# Mutational analysis of a minibinder against a STAS/SEC14 domain protein

The surface covered by the binder spanned helices, strands and loops of a STAS/SEC14 domain-containing protein from a Betaproteobacteria bacterium. It combined aliphatic and aromatic side chains with polar and charged ones. All structures were computed, and every statement about binding is a prediction drawn from a modelled interface, not a measurement.

Target sequence: MRYKFTMIHDCLRAELVGRESVDETQEFIRAVAAQAQKTRCPRILVWVRRSRPIFKVEQYRISEYFKQLAANREVRVALLADSEEVRAAHEYIEVLARQQGANVRAFREEPPALEWLKAPVLQSQEKR

Starting binder sequence: SIAAAIIAIAIALVAGPPPYYYEELEEELGEEELEELRERLRRDERDFDRRMREVLEIVAELN

Each variant was compared with the reference, the best design up to that point. All mutations were in the 63-residue binder. The first reference was the starting design, which had no reliable pose on the target, so its contacts could not be assigned.

## The first helix and adjoining loop

The first variant, p.Pro18Ile, replaced a loop proline of the binder with a branched hydrophobic residue. Predicted binding was reduced. The pose remained uncertain, leaving no contacts to explain the decline.

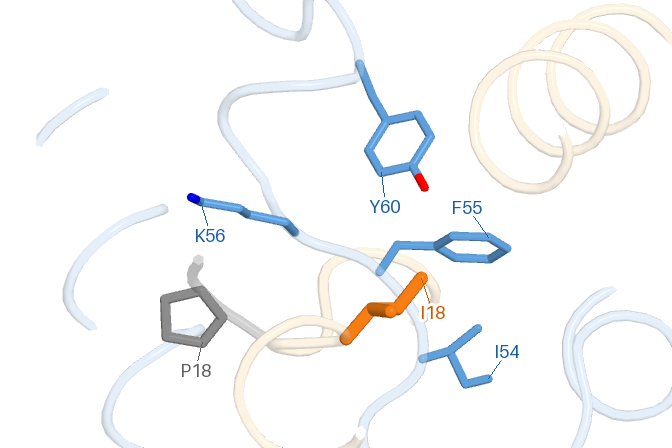
The p.Pro18Ile site with target Ile54, Phe55, Lys56 and Tyr60, the old binder overlaid on the new pose (old side chain gray, new orange, target residues blue). The close-ups each come from a single predicted structure, whose polar contacts are dashed; some don't hold up in repeat predictions, and the text doesn't count them.

Next, p.Ala12Asp put a negative charge in the first helix, while p.Pro17Ala removed a neighboring loop proline. This variant ranked lower. It had no dependable pose, and the two effects could not be separated.

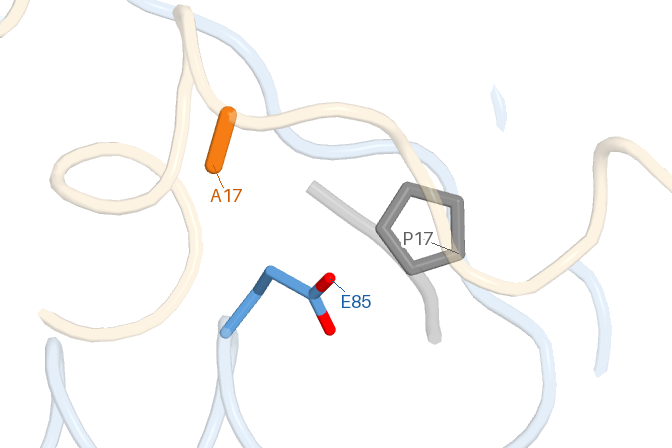
The p.Pro17Ala site with target Glu85, the old binder overlaid on the new pose.

With p.Pro18Val, the loop received a smaller branched side chain. The result was a poorer predicted binder, again without a settled placement on the target.

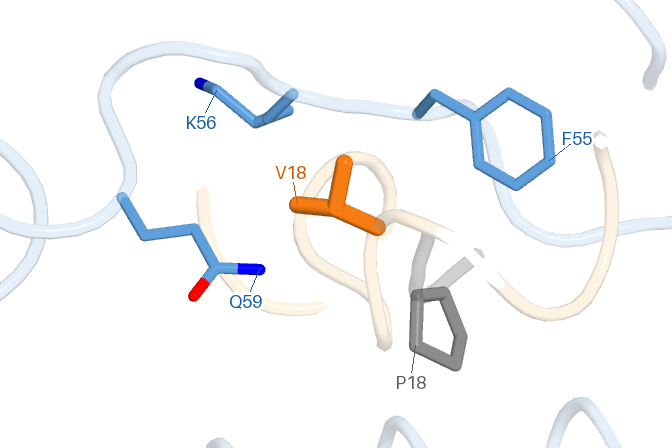
The p.Pro18Val site with target Phe55, Lys56 and Gln59, the old binder overlaid on the new pose.

The pair p.Ala12Tyr and p.Gly16Phe introduced aromatic rings at small residues in the first helix and loop. Predicted affinity decreased. Crowding was conceivable at either site, but the model was too uncertain to show it.

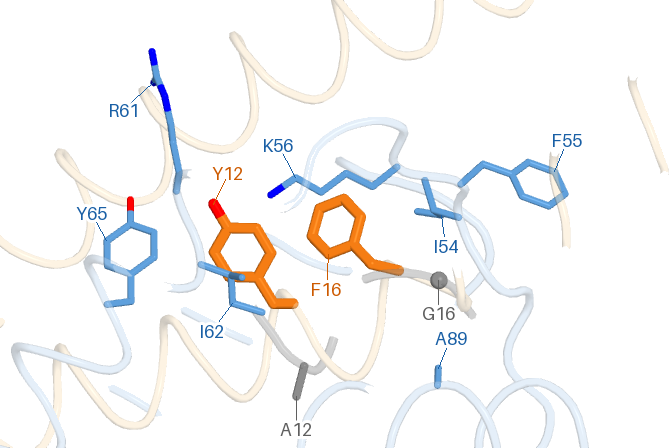
The p.Gly16Phe and p.Ala12Tyr sites with target residues including Phe55, Ile62 and Tyr65.

Another variant combined p.Gly16Gln in the loop with p.Leu62Ala, which shortened a hydrophobic side chain at the end of the third helix. It ranked lower. The pose was unresolved, and either mutation could have been responsible.

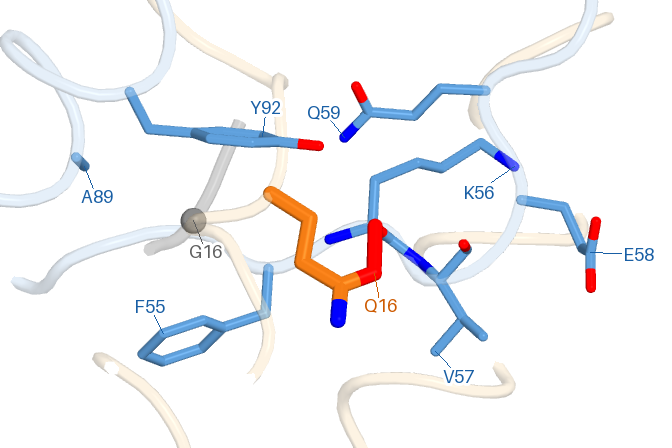
The p.Gly16Gln site with target residues including Phe55, Val57 and Tyr92.

## Loop and helix positions across the binder

In the third helix, p.Asp49Glu lengthened an acidic side chain by one methylene group. Predicted binding was essentially unchanged. Binder Glu49 lay against target Tyr60, but this contact brought no evident advantage, and the starting design remained the reference.

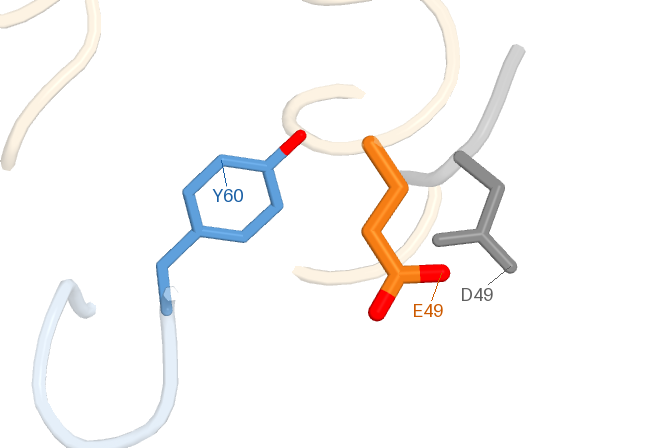
The p.Asp49Glu site with target Tyr60.

The loop mutation p.Pro17Val exchanged the proline ring for a branched side chain. Predicted affinity fell. No trustworthy contacts emerged, although loss of proline's backbone constraint was a possible cause.

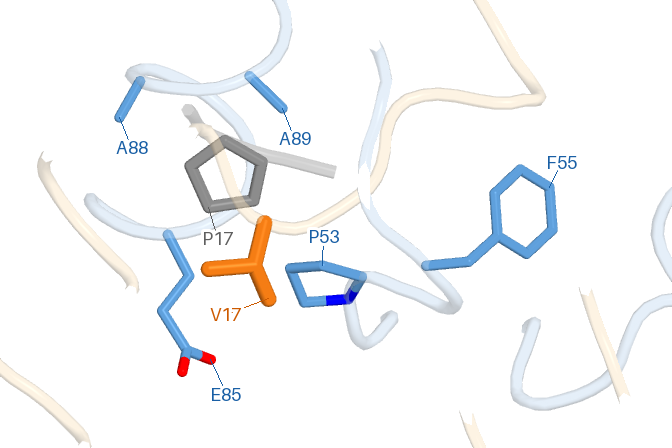
The p.Pro17Val site with target Pro53, Phe55, Glu85, Ala88 and Ala89.

Within the first helix, p.Ile7Phe added aromatic bulk and p.Leu13Lys replaced a hydrophobic side chain with a charged one. Together they gave a poorer predicted binder. Its uncertain pose did not reveal which mutation mattered.

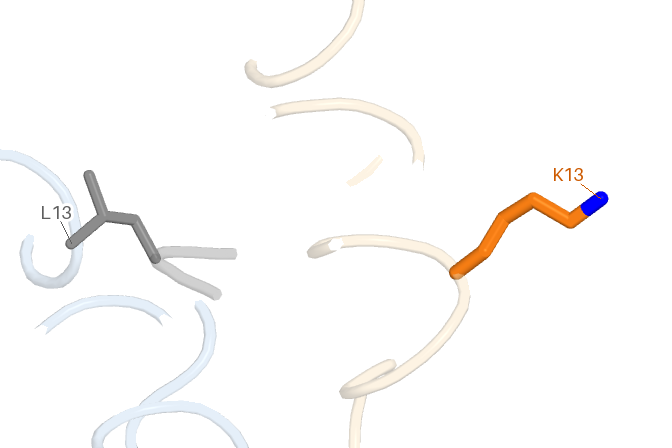
The p.Leu13Lys site, the old binder overlaid on the new pose, with no target residue near enough to be drawn.

The mutation p.Ile6Phe placed an aromatic ring earlier in the same helix. The variant ranked below the reference. It lacked a reliable pose, so the cause was unclear.

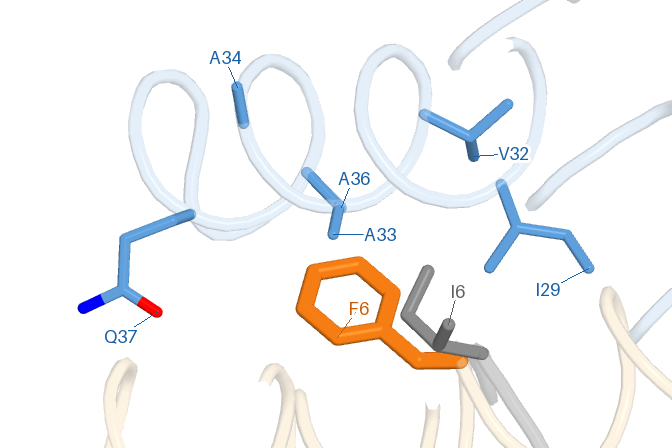
The p.Ile6Phe site with target residues including Ile29, Val32, Ala33 and Ala36.

A charge in the third helix was reversed by p.Glu45Lys. Predicted affinity stayed about the same. Binder Lys45 touched target Glu58 and formed a salt bridge with it, but such pairs can gain little once the cost of shedding water is paid. The mutation was not retained.

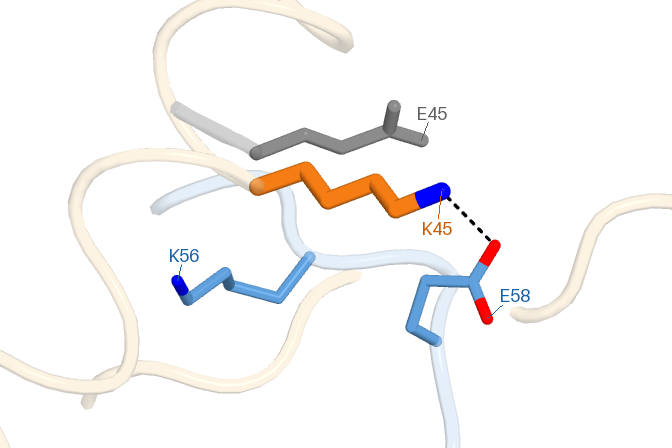
The p.Glu45Lys site with target Lys56 and Glu58, the old binder overlaid on the new pose.

A hydroxyl group was added to the first helix by p.Ala10Ser. This variant ranked roughly level with the reference. Its placement was still uncertain, and it was not carried forward.

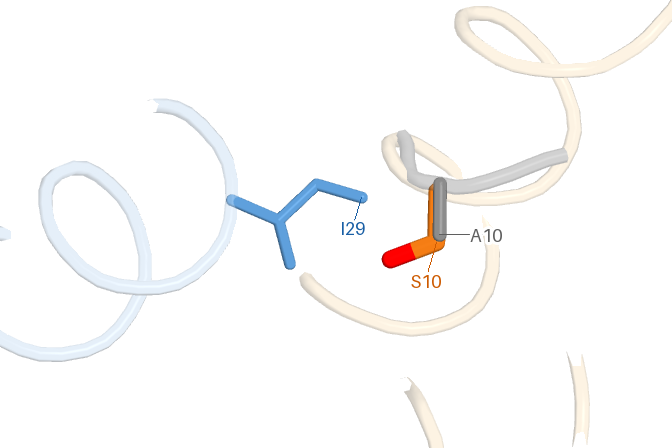
The p.Ala10Ser site with target Ile29.

Back in the loop, p.Pro18Leu supplied a more flexible hydrophobic side chain. Predicted binding was reduced, and no dependable pose appeared. Isoleucine, valine and leucine had all fared worse than proline, suggesting that backbone restraint mattered more here than added hydrophobic surface.

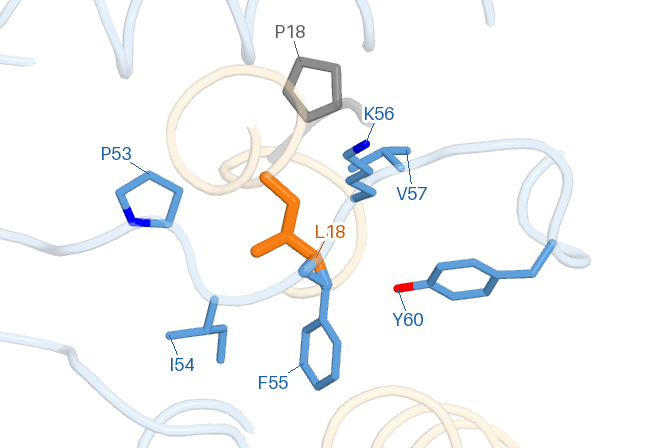
The p.Pro18Leu site with target residues including Phe55, Lys56 and Tyr60, the old binder overlaid on the new pose.

The loop mutation p.Gly16Phe was then tested alone. It yielded a poorer predicted binder, whose contacts could not be assigned. Every variant lacking this glycine had ranked lower, perhaps because the loop needed a backbone conformation that side chains disfavor.

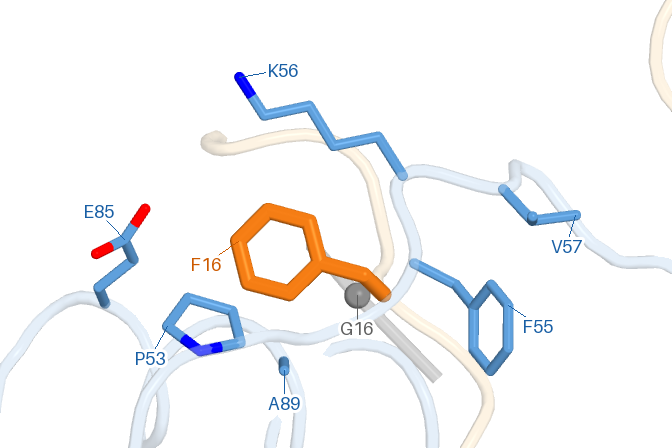
The p.Gly16Phe site with target residues including Phe55, Lys56 and Val57.

In a further pair, p.Ala15Val enlarged a loop residue and p.Val55Gly removed a side chain from the third helix. Predicted affinity decreased. Glycine tends to destabilize helices, but without a reliable pose or separate tests, neither mutation could be blamed.

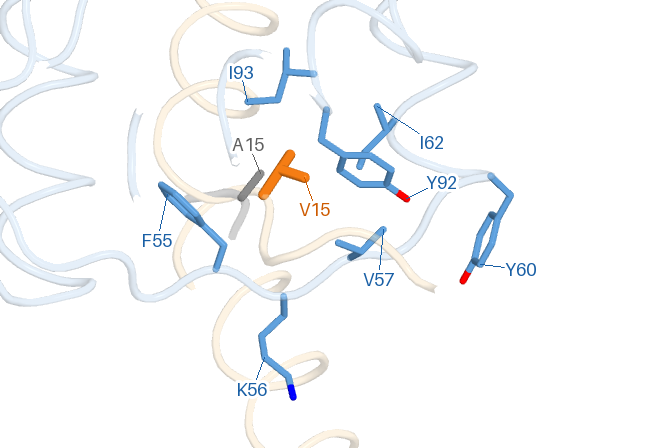
The p.Ala15Val site with target residues including Val57, Ile62 and Tyr92.

## The face of the third helix

The mutation p.Arg51Phe replaced a long, positively charged side chain, which had no assignable contacts, with an aromatic ring. Predicted binding was greatly improved, and this variant became the reference. In the now well-defined pose, binder Phe51 rested against target Val22, Thr25, Gln26 and Phe55. The ring probably suited this largely nonpolar patch between a target helix and loop, where burying arginine's charge would have been costly.

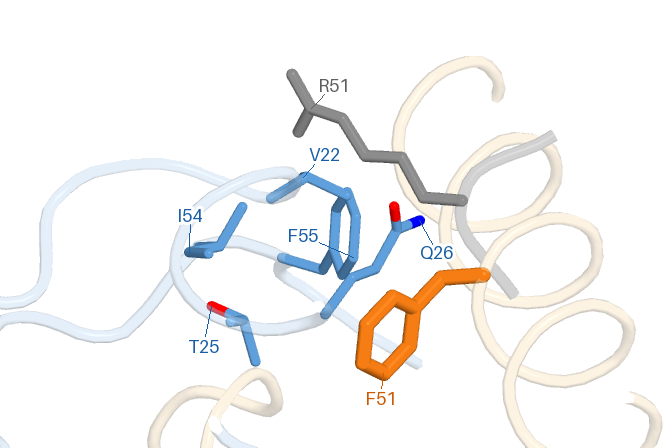
The p.Arg51Phe site with target Val22, Thr25, Gln26, Ile54 and Phe55.

On that background, p.Glu45Ala was combined with p.Asp49Glu. Binder Glu45 and Asp49 had each touched target Arg61 and formed a salt bridge with it, while Glu45 also lay near the like charge of target Glu58. The variant ranked higher and became the reference, carrying both mutations forward.

Binder Ala45 still touched target Arg61, without the nearby charge conflict. Binder Glu49 kept a salt bridge to that arginine and gained packing and a hydrogen bond with target Tyr65. Elsewhere, binder Ala15 gained contact with target Val57, binder Pro17 lost target Glu85, and binder Tyr22 and Glu26 lost their packing and salt bridge, respectively, with target Lys56. Relieved repulsion and glutamate's longer reach may both have helped. Neither was isolated on this background, and p.Asp49Glu alone had made little difference to the starting design.

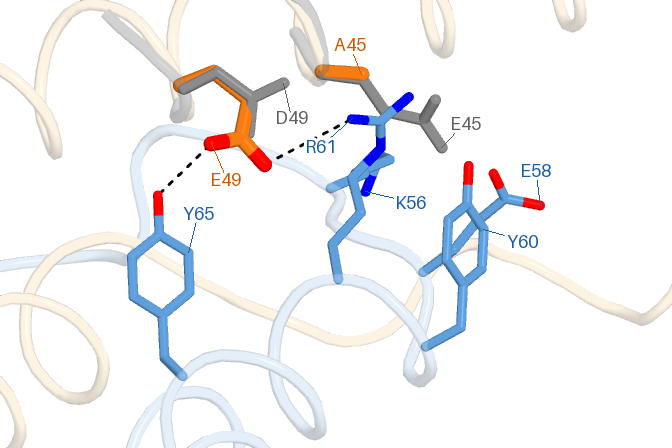
The p.Asp49Glu and p.Glu45Ala sites with target Lys56, Glu58, Tyr60, Arg61 and Tyr65.

## Helix contacts around target residues 22 to 33

The mutations p.Ile6Arg and p.Leu13Met altered the first helix. Binder Ile6 had contacted target Val32 and Ala33. Binder Leu13 had nestled among target Leu16, Thr25, Phe28 and Val48, with a backbone hydrogen bond to target Arg19. Predicted affinity decreased sharply, and the pose was no longer reliable. A charge on a nonpolar surface was a plausible cause, although methionine might also have fitted less well than leucine.

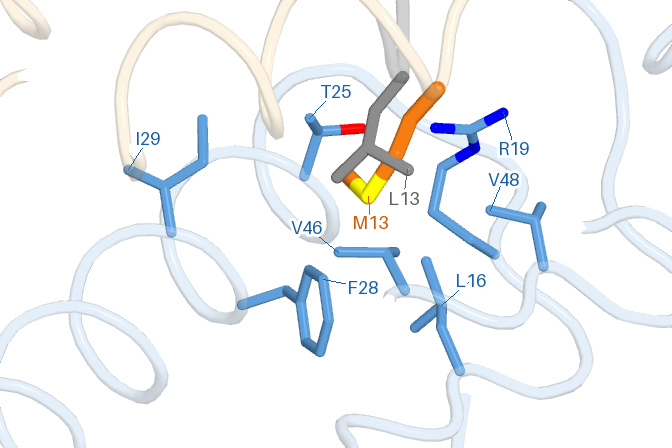
The p.Leu13Met site with target residues including Leu16, Arg19, Thr25, Phe28 and Val48.

The pair p.Ala10Ile and p.Phe51Trp enlarged a side chain on each of two helices. Binder Ala10 had touched target Ile29, and binder Phe51 had by then been in contact with target Val22, Thr25 and Phe55. The variant was a much poorer predicted binder. Both new residues kept the same partners, but packing was lost between binder Glu49 and target Tyr65, and between binder Leu62 and target Gln37. Extra bulk at either site may have displaced the third helix.

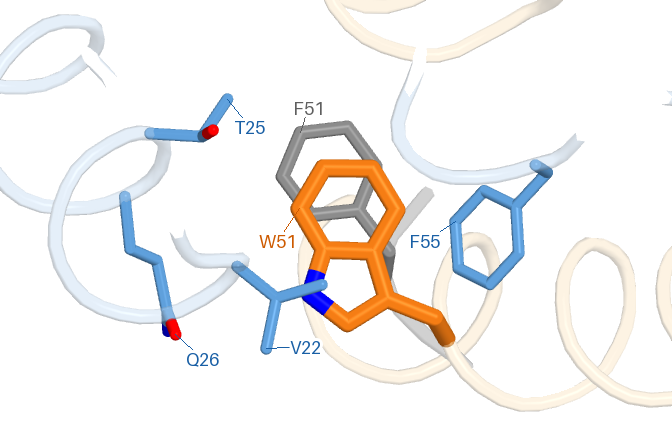
The p.Phe51Trp site with target Val22, Thr25, Gln26 and Phe55.

## The resulting complex

The best design carried p.Glu45Ala, p.Asp49Glu and p.Arg51Phe. It ranked far above the starting design, and its interface was predicted with confidence.

Final binder sequence: SIAAAIIAIAIALVAGPPPYYYEELEEELGEEELEELRERLRRDARDFERFMREVLEIVAELN

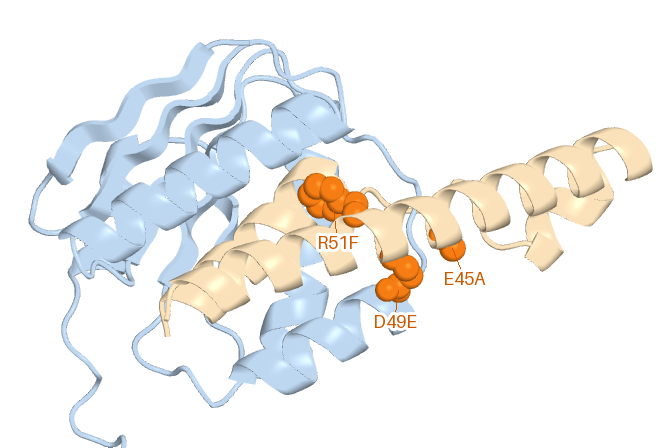
The whole final complex, with the target pale blue, the binder pale orange and side chains differing from the start shown as orange spheres.

## What the predictions favored

The predictions favored a mainly hydrophobic interface with polar partners alongside it. The clearest preference was for phenylalanine over arginine at binder position 51, against target Val22, Thr25 and Phe55. In the first helix, binder Ile6, Ile9, Ile11 and Leu13 supplied aliphatic packing, with a small residue at position 10 facing target Ile29. Binder Phe48 also met target Phe55, Val57 and Tyr65, although it was never varied, nor were Ile9 and Ile11.

The binder loop fared best with Gly16, Pro17 and Pro18, though those comparisons involved uncertain poses. In the final model, binder Gly16 formed backbone hydrogen bonds with target Phe55 and Val57. Near target Glu58, Arg61 and Tyr65, the favored combination was alanine at binder position 45 and glutamate at 49.

The predictions argued against replacing the loop glycine or prolines, and against phenylalanine at binder position 6. On evidence from paired mutations only, they also discouraged charges at binder positions 6, 12 and 13, and enlarging positions 10 and 51 together.